# Fitting a nanobody to a helical surface of a transposase

A surface that mixes hydrocarbon with charge poses two problems: a binder must cover the nonpolar side chains closely, yet leave the charged ones with water or a suitable partner. This site, on a transposase from Gammaproteobacteria, sets isoleucines and aromatic rings beside acidic groups. Every structure and binding effect described here comes from computation, not experiment.

Target sequence: MPAEEFIINTYCLIDDLYKELFPNPIRTRGYKPKLSDSEVITMEIVGEWLGYHKDIEIWKYFRRHWFHFFPNIPARTKLASQGASLWSVKQKITERC

Starting nanobody: QVQLVESGGGSVQAGGSLRLSCAASGSTSSLFETGWFRQAPGKEREGVAALRWANDKTYYADSVKGRFTVSLDNAKNTVYLQMNSLKPEDTALYYCAARTALRPLNIDPEDYAYWGQGTQVTVSA

The predicted pose of the binder on its target:
Amino acid sequence: MPAEEFIINTYCLIDDLYKELFPNPIRTRGYKPKLSDSEVITMEIVGEWLGYHKDIEIWKYFRRHWFHFFPNIPARTKLASQGASLWSVKQKITERC
Amino acid sequence: QVQLVESGGGSVQAGGSLRLSCAASGSTSSLFETGWFRQAPGKEREGVAALRWANDKTYYADSVKGRFTVSLDNAKNTVYLQMNSLKPEDTALYYCAARTALRPLNIDPEDYAYWGQGTQVTVSA
Repeated sequence: MPAEEFIINTYCLIDDLYKELFPNPIRTRGYKPKLSDSEVITMEIVGEWLGYHKDIEIWKYFRRHWFHFFPNIPARTKLASQGASLWSVKQKITERC
Repeated sequence: QVQLVESGGGSVQAGGSLRLSCAASGSTSSLFETGWFRQAPGKEREGVAALRWANDKTYYADSVKGRFTVSLDNAKNTVYLQMNSLKPEDTALYYCAARTALRPLNIDPEDYAYWGQGTQVTVSA
């Protein structure tokens, strides 16, 4: 499967599941992330599919090759911390797959 | 570059129906979402409906839900807006818009990169 097609299909699946499983906002205060949780989770899944293991590799890959899909990519550390905060969300999404 | 051309506008009496078309051409393979927007004289442009190309998922403004249906003919790169039970308050210049960004499905005009010229819809009482 071409990477473009995989990214699009993964995002659509993840965003649909996210909205079904978490119909209400999971954050009620503090800074609102520039990237949606669906976008962050998609980048991590695609990164694993490509064999990337470090947050900097994932961040560089999407900034270099897929910025038009993800124009709101934040600073690397913010992307990484958002991804780390979503461990329970990712577990629940995986259980539905 | 993506070019969008709307068609199908016109005049109709309240309670009538119209079908708008948005034909996409150019670099259409990366299109993610098409939205319909409208602007009445003296008002700000507002989102009406959106469709995700990959899976035909749709979103509607509350004011049109149940009356308007958006659909895609992928073979023709054309998105349709079927407008039923039209009301005088639906009178506006209707635009289609498209984007490549993978964002949650929405009808916020600021998220759309490509815009058509608009087609006029007039609903008389």

Numbering is sequential along each chain, not by an antibody scheme. Each design is compared with its parent, the best design so far.

## L102W

Binder Leu102, in CDR3, lies against target Ile8, Tyr11, Phe69 and Phe70, sharing a backbone hydrogen bond with Phe69. The predicted effect of L102W is to reduce binding. The variant cannot be placed reliably, perhaps because an indole fits poorly where leucine sits.

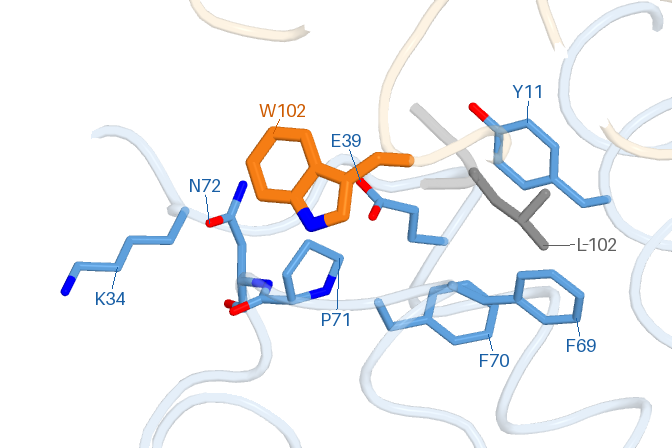
L102W overlaid on the parent near target Tyr11, Phe69 and Phe70, with the old side chain gray, the new orange and target residues blue. Only one of the repeated predictions is pictured each time, with dashes for its possible hydrogen bonds; the text goes by what most predictions agree on, which may be fewer bonds.

## T100S

Binder Thr100, in CDR3, grazes target His68 and Phe69. If the binder takes on T100S, its engagement will likely be impaired. No dependable pose emerges. Serine keeps the hydroxyl but lacks the methyl, suggesting that nonpolar bulk or branching matters.

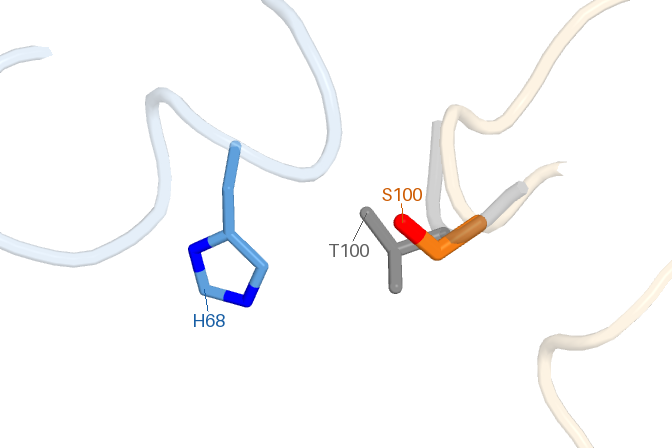
T100S beside target His68.

## F32L

Binder Phe32, in CDR1, covers target Ile8, Tyr11 and Cys12. F32L appears in the model to impair binding. Its placement is uncertain; leucine, though hydrophobic, may not replace the ring's broad, flat face.

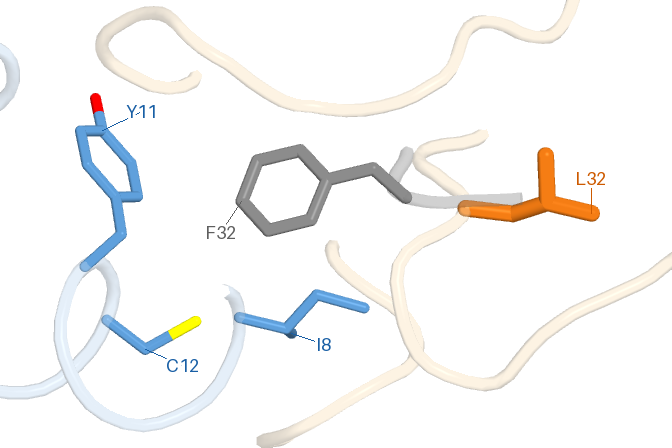
F32L overlaid on the parent near target Ile8, Tyr11 and Cys12.

## L105F

Binder Leu105, in CDR3, only brushes target Asp15 and Lys19. L105F makes predicted binding stronger and is carried forward. Phenylalanine touches those residues just as lightly, but binder Arg103 gains a hydrogen bond to the backbone of target Lys34. The benefit may be indirect, through the loop's conformation.

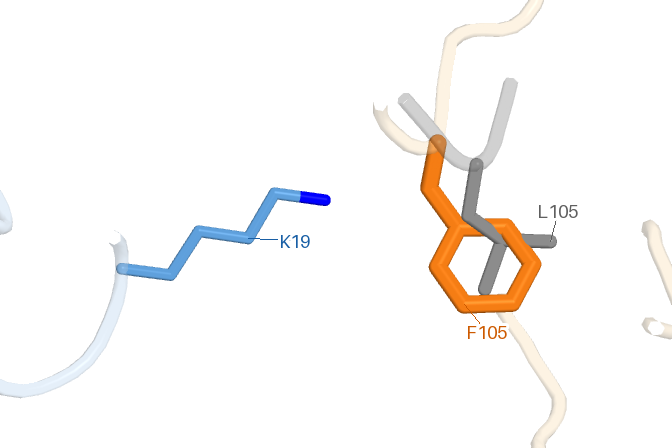
L105F beside target Lys19.

## S30T, K57P, T100R and R103G

Binder Ser30 skims target Glu4, His68 and Phe69, Lys57 forms a salt bridge with target Asp16, and Thr100 now bonds to the target's His68 backbone. Binder Arg103 pairs with target Glu39 and hydrogen-bonds to Tyr11 and Lys34. Together, the mutations reduce computed binding sharply. No pose is convincing. Removing both salt bridges is a plausible cause, but the effects cannot be separated.

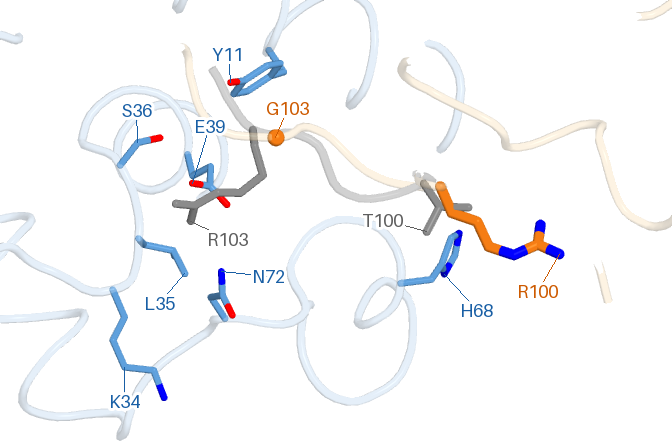
R103G and T100R overlaid on the parent near target Tyr11, Glu39 and His68.

## S30A, F32V, R52Y and R103D

Alongside binder Ser30, Phe32 and Arg103, this design changes Arg52, a CDR2 residue paired with target Asp15 and Asp16. With these mutations, engagement will likely be severely impaired. The complex is unresolved. An aspartate near target Glu39 could turn attraction into repulsion, though the lost ring and Arg52 charge may also contribute.

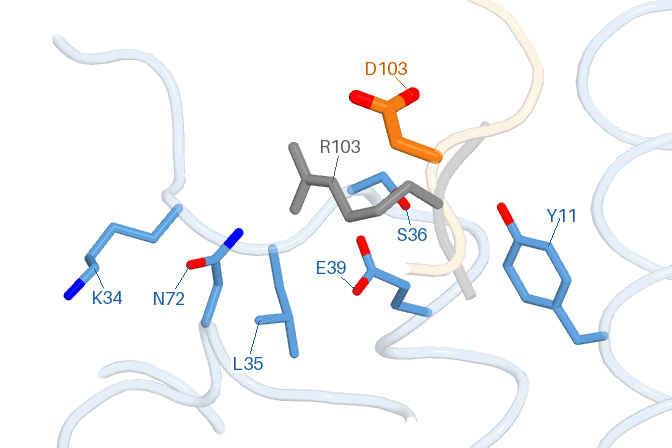
R103D overlaid on the parent near target Tyr11, Lys34 and Glu39.

## F32Y, A54Y, L102H and R103N

Binder Ala54 lightly touches target Ile8, while binder Phe32, Leu102 and Arg103 all meet target Tyr11. The combination appears in the model to impair binding greatly. It has no trustworthy pose. Polar groups may suit the hydrophobic patch poorly, but no one mutation can be blamed.

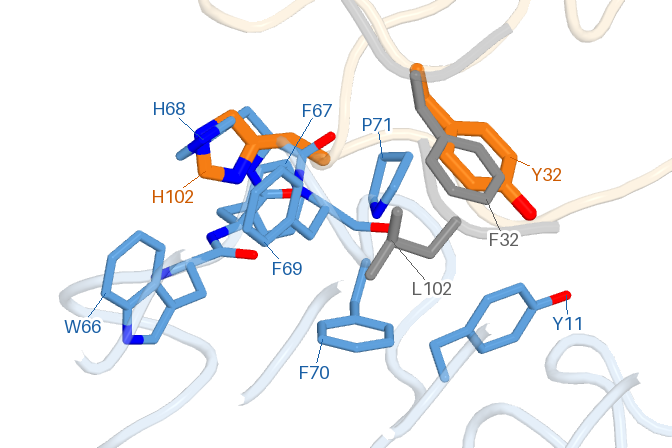
L102H and F32Y overlaid on the parent near target Tyr11, Phe69 and Phe70.

## F32Q

The ring of binder Phe32 still rests on target Ile8, Tyr11 and Cys12. F32Q makes predicted binding much weaker. The binder finds no settled position. Burying an amide here probably costs hydration with little return; with F32L, this suggests that both shape and hydrophobicity count.

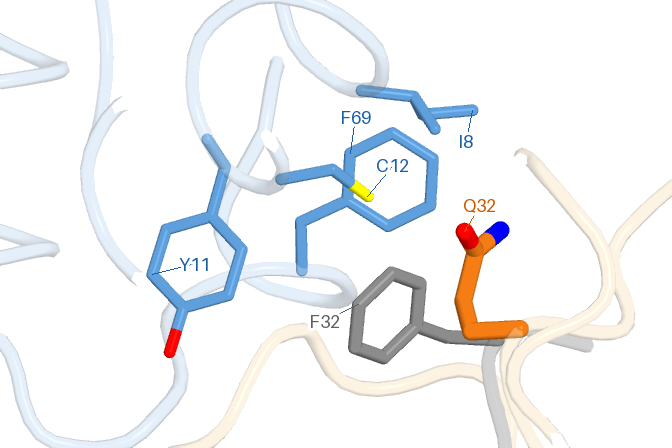
F32Q beside target Ile8, Tyr11, Cys12 and Phe69.

## L102I

In this parent, binder Leu102 nestles against target Tyr11, Phe69 and Phe70. The computed effect of L102I is a large reduction in binding. No reliable complex results. Isoleucine matches leucine in size but branches closer to the backbone, so exact shape seems to matter.

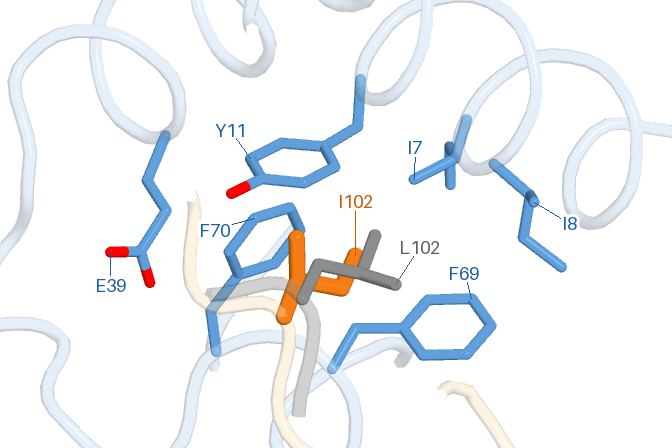
L102I overlaid on the parent near target Ile8, Tyr11, Phe69 and Phe70.

## R52V, T100W, A101V and L102Y

Binder Arg52 pairs with the target's aspartates, and binder Thr100, Ala101 and Leu102 hydrogen-bond to the backbone of target His68 and Phe69. Ala101 also contacts target Pro71. If the binder takes on all four mutations, engagement will likely suffer badly. The pose is indeterminate; enlarged neighbors may crowd CDR3, while the lost charge offers another explanation.

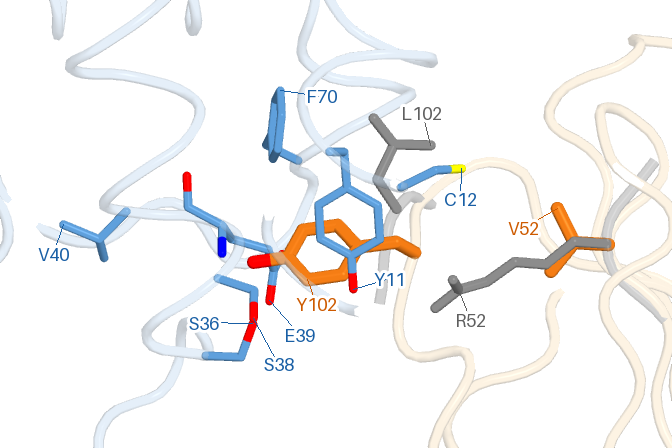
L102Y and R52V overlaid on the parent near target Tyr11, Cys12, Glu39 and Phe70.

## S30F, T100V, L102Y and P104R

Binder Ser30, Thr100 and Leu102 adjoin the target's His68–Phe70 stretch, and binder Pro104 rests against target Ser36. This set appears in the model to impair binding severely. No orientation is well supported. Replacing Leu102 is suspect, given the single mutations there, but is not isolated here.

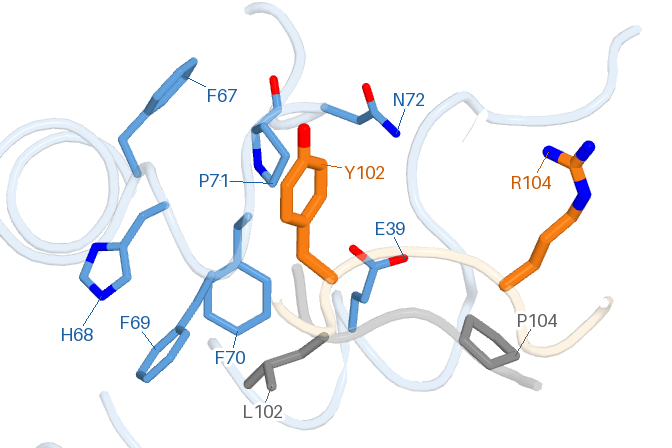
L102Y and P104R overlaid on the parent near target Glu39, Phe69, Phe70 and Pro71.

## E33L, N55Y, T100V and A113D

Binder Asn55, in CDR2, just reaches target Cys12, and Thr100 bonds to the target's His68 backbone. Binder Glu33 and Ala113 make no sustained contact. These mutations make predicted binding stronger, and all are carried forward.

The new Tyr55 lies against target Cys12 and hydrogen-bonds to Asn9, while Val100 trades a hydrogen bond for close contact with target His68 and Phe69. Leu33 and Asp113 stay clear of the target. Binder Arg52 gains contact with target Cys12 but leaves Asp15 and the like-charged Lys19, and binder Phe32 loses target Ile8. Better nonpolar coverage may outweigh the losses, though no single mutation can be credited.

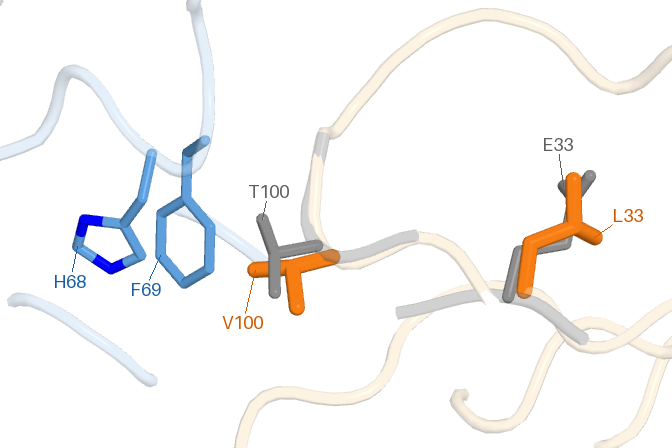
T100V and E33L, shown with target His68 and Phe69.

## P104L

Binder Pro104, in CDR3, abuts target Ser36. The expected effect of P104L is to reduce binding greatly. The variant cannot be positioned with confidence. Proline restricts the backbone and may hold the preceding residues in place, which leucine would do less well.

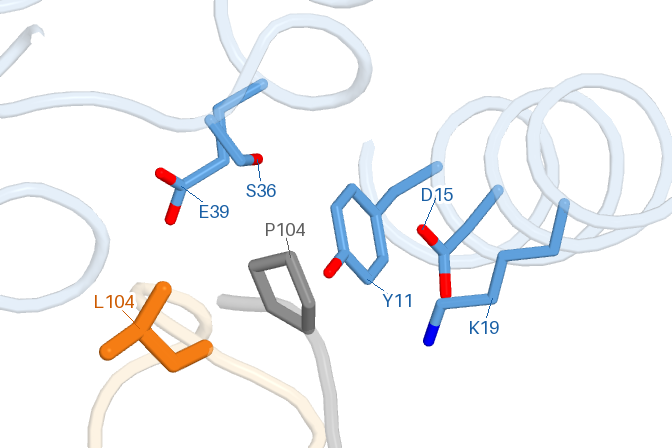
P104L near target Tyr11, Ser36 and Glu39.

## Y59L

Binder Tyr59, in CDR2, has no persistent target contact. With Y59L, engagement will likely be greatly impaired. Leu59 makes no steady contact either, but the pose shifts. Binder Leu31 meets target Glu4, Glu5 and Ile8, while binder Phe32 leaves target Tyr11 and Cys12, and Tyr55 loses its bond to target Asn9. Tyr59 may support the binding loops from within the nanobody.

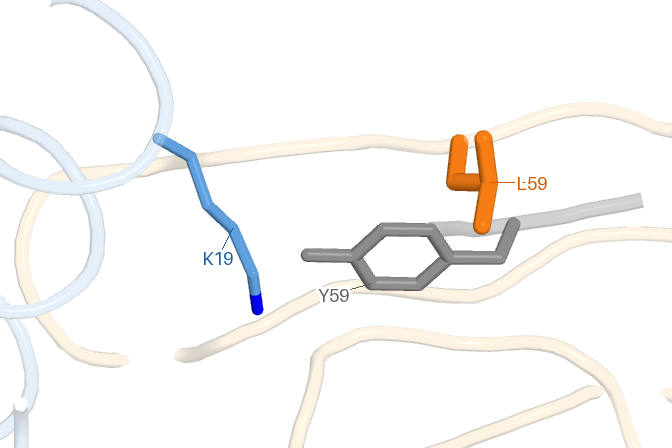
Y59L, shown with target Lys19.

## Y55N, V100S, F105L and D113A

Binder Tyr55 engages target Asn9 and Cys12, Val100 covers target His68 and Phe69, Phe105 grazes target Asp15 and Lys19, and Asp113 stands apart. The combination appears in the model to weaken binding considerably.

Asn55 and Ser100 make only glancing contacts, and binder Leu102 loses target Ile8. Polar contacts appear: the binder's Leu105 backbone bonds to target Lys19, and binder Arg52 and Arg103 regain target Asp15 and Lys34. Binder Lys57 also settles against target Asp16. These gains seem unable to replace close nonpolar contact, although the mutations remain confounded.

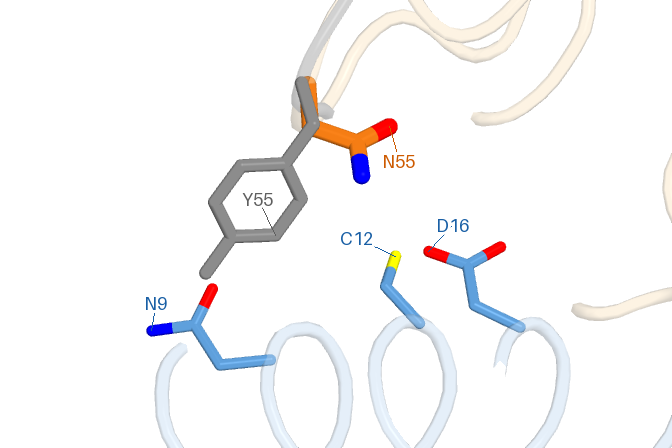
Y55N near target Asn9, Cys12 and Asp16.

## I107Y

Binder Ile107, in CDR3, has no lasting contact with the target. I107Y makes predicted binding stronger and is carried forward. Tyr107 also stays off the target, so the contacts do not explain the gain.

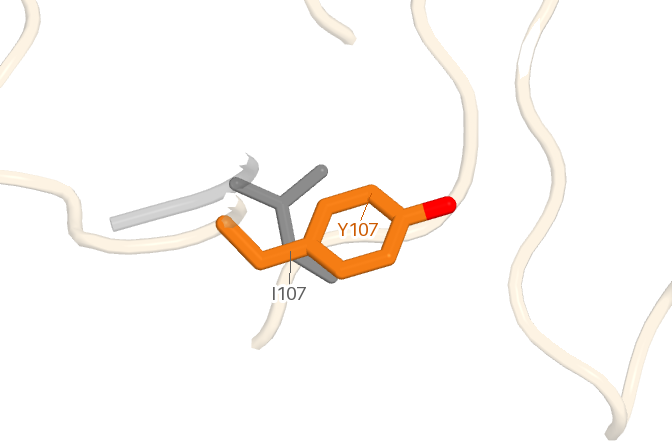
I107Y, with no target residue close enough to draw.

## R103Q

In this parent, binder Arg103 hydrogen-bonds through its backbone to target Tyr11, without the earlier salt bridge to Glu39. The predicted effect of R103Q is a steep drop in binding. No credible pose remains. Glutamine could make the same backbone bond, so arginine's reach or charge probably matters in ways the contacts do not capture.

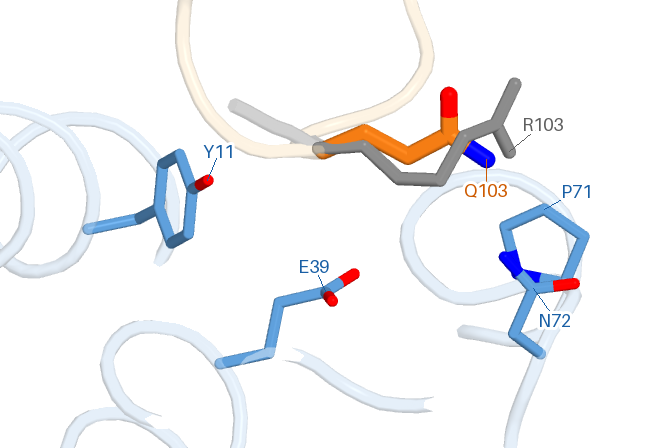
R103Q near target Tyr11, Glu39, Pro71 and Asn72.

## A101G, L102G, R103Y and P104L

These consecutive binder residues meet target Pro71, the hydrophobic patch (now including Ile7), Tyr11 and Ser36, respectively. If the binder takes on this set, engagement will likely be heavily impaired. Its placement is unresolved. Glycines remove nonpolar surface and may loosen the loop, and P104L is already unfavorable alone.

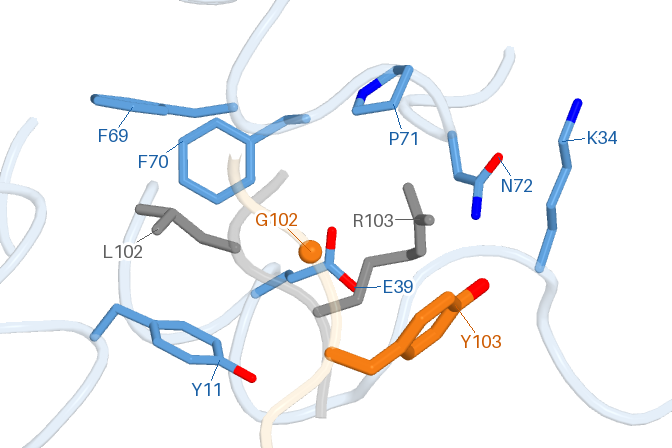
L102G and R103Y overlaid on the parent near target Tyr11, Glu39, Phe69 and Phe70.

## The resulting nanobody

The best design carries E33L, N55Y, T100V, L105F, I107Y and A113D. It has a confidently modelled interface and is predicted to bind far better than the starting nanobody.

Final sequence: QVQLVESGGGSVQAGGSLRLSCAASGSTSSLFLTGWFRQAPGKEREGVAALRWAYDKTYYADSVKGRFTVSLDNAKNTVYLQMNSLKPEDTALYYCAARVALRPFNYDPEDYDYWGQGTQVTVSA

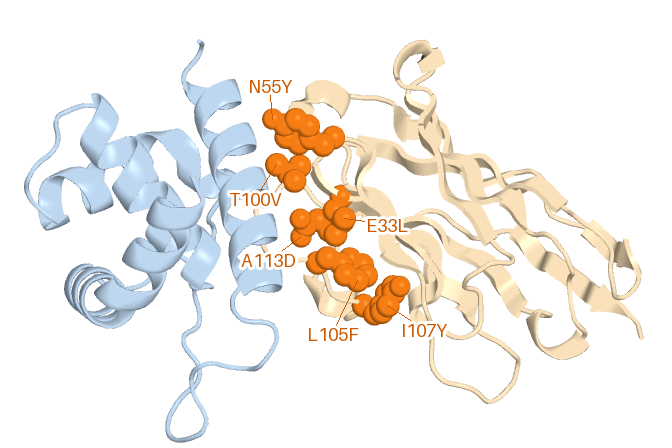
The final complex, with the target pale blue, the binder pale orange and side chains that differ from the start as orange spheres.

## What this target asks of a binder

The predictions favor a closely fitted hydrophobic center. Binder position 102 prefers leucine, which contacts target Ile7, Ile8, Tyr11, Phe69 and Phe70 and bonds to the Phe69 backbone. Position 32 prefers phenylalanine over target Tyr11 and Cys12. Arg103 and Pro104 are favored beside target Tyr11 and Ser36.

Other preferences are less certain because they rest on combined mutations: Tyr55 at target Asn9 and Cys12, Val100 against target Phe69, a small Ala101 at target Pro71, and positive Arg52 and Lys57 facing target Asp16. Aromatic side chains are favored at binder positions 59, 105 and 107, despite little or no direct contact.

The predictions discourage polar or reshaped side chains at binder positions 32 and 102, serine at 100, and loss of Arg103, Pro104 or Tyr59. Even a swap as conservative as leucine to isoleucine can carry a large computed cost.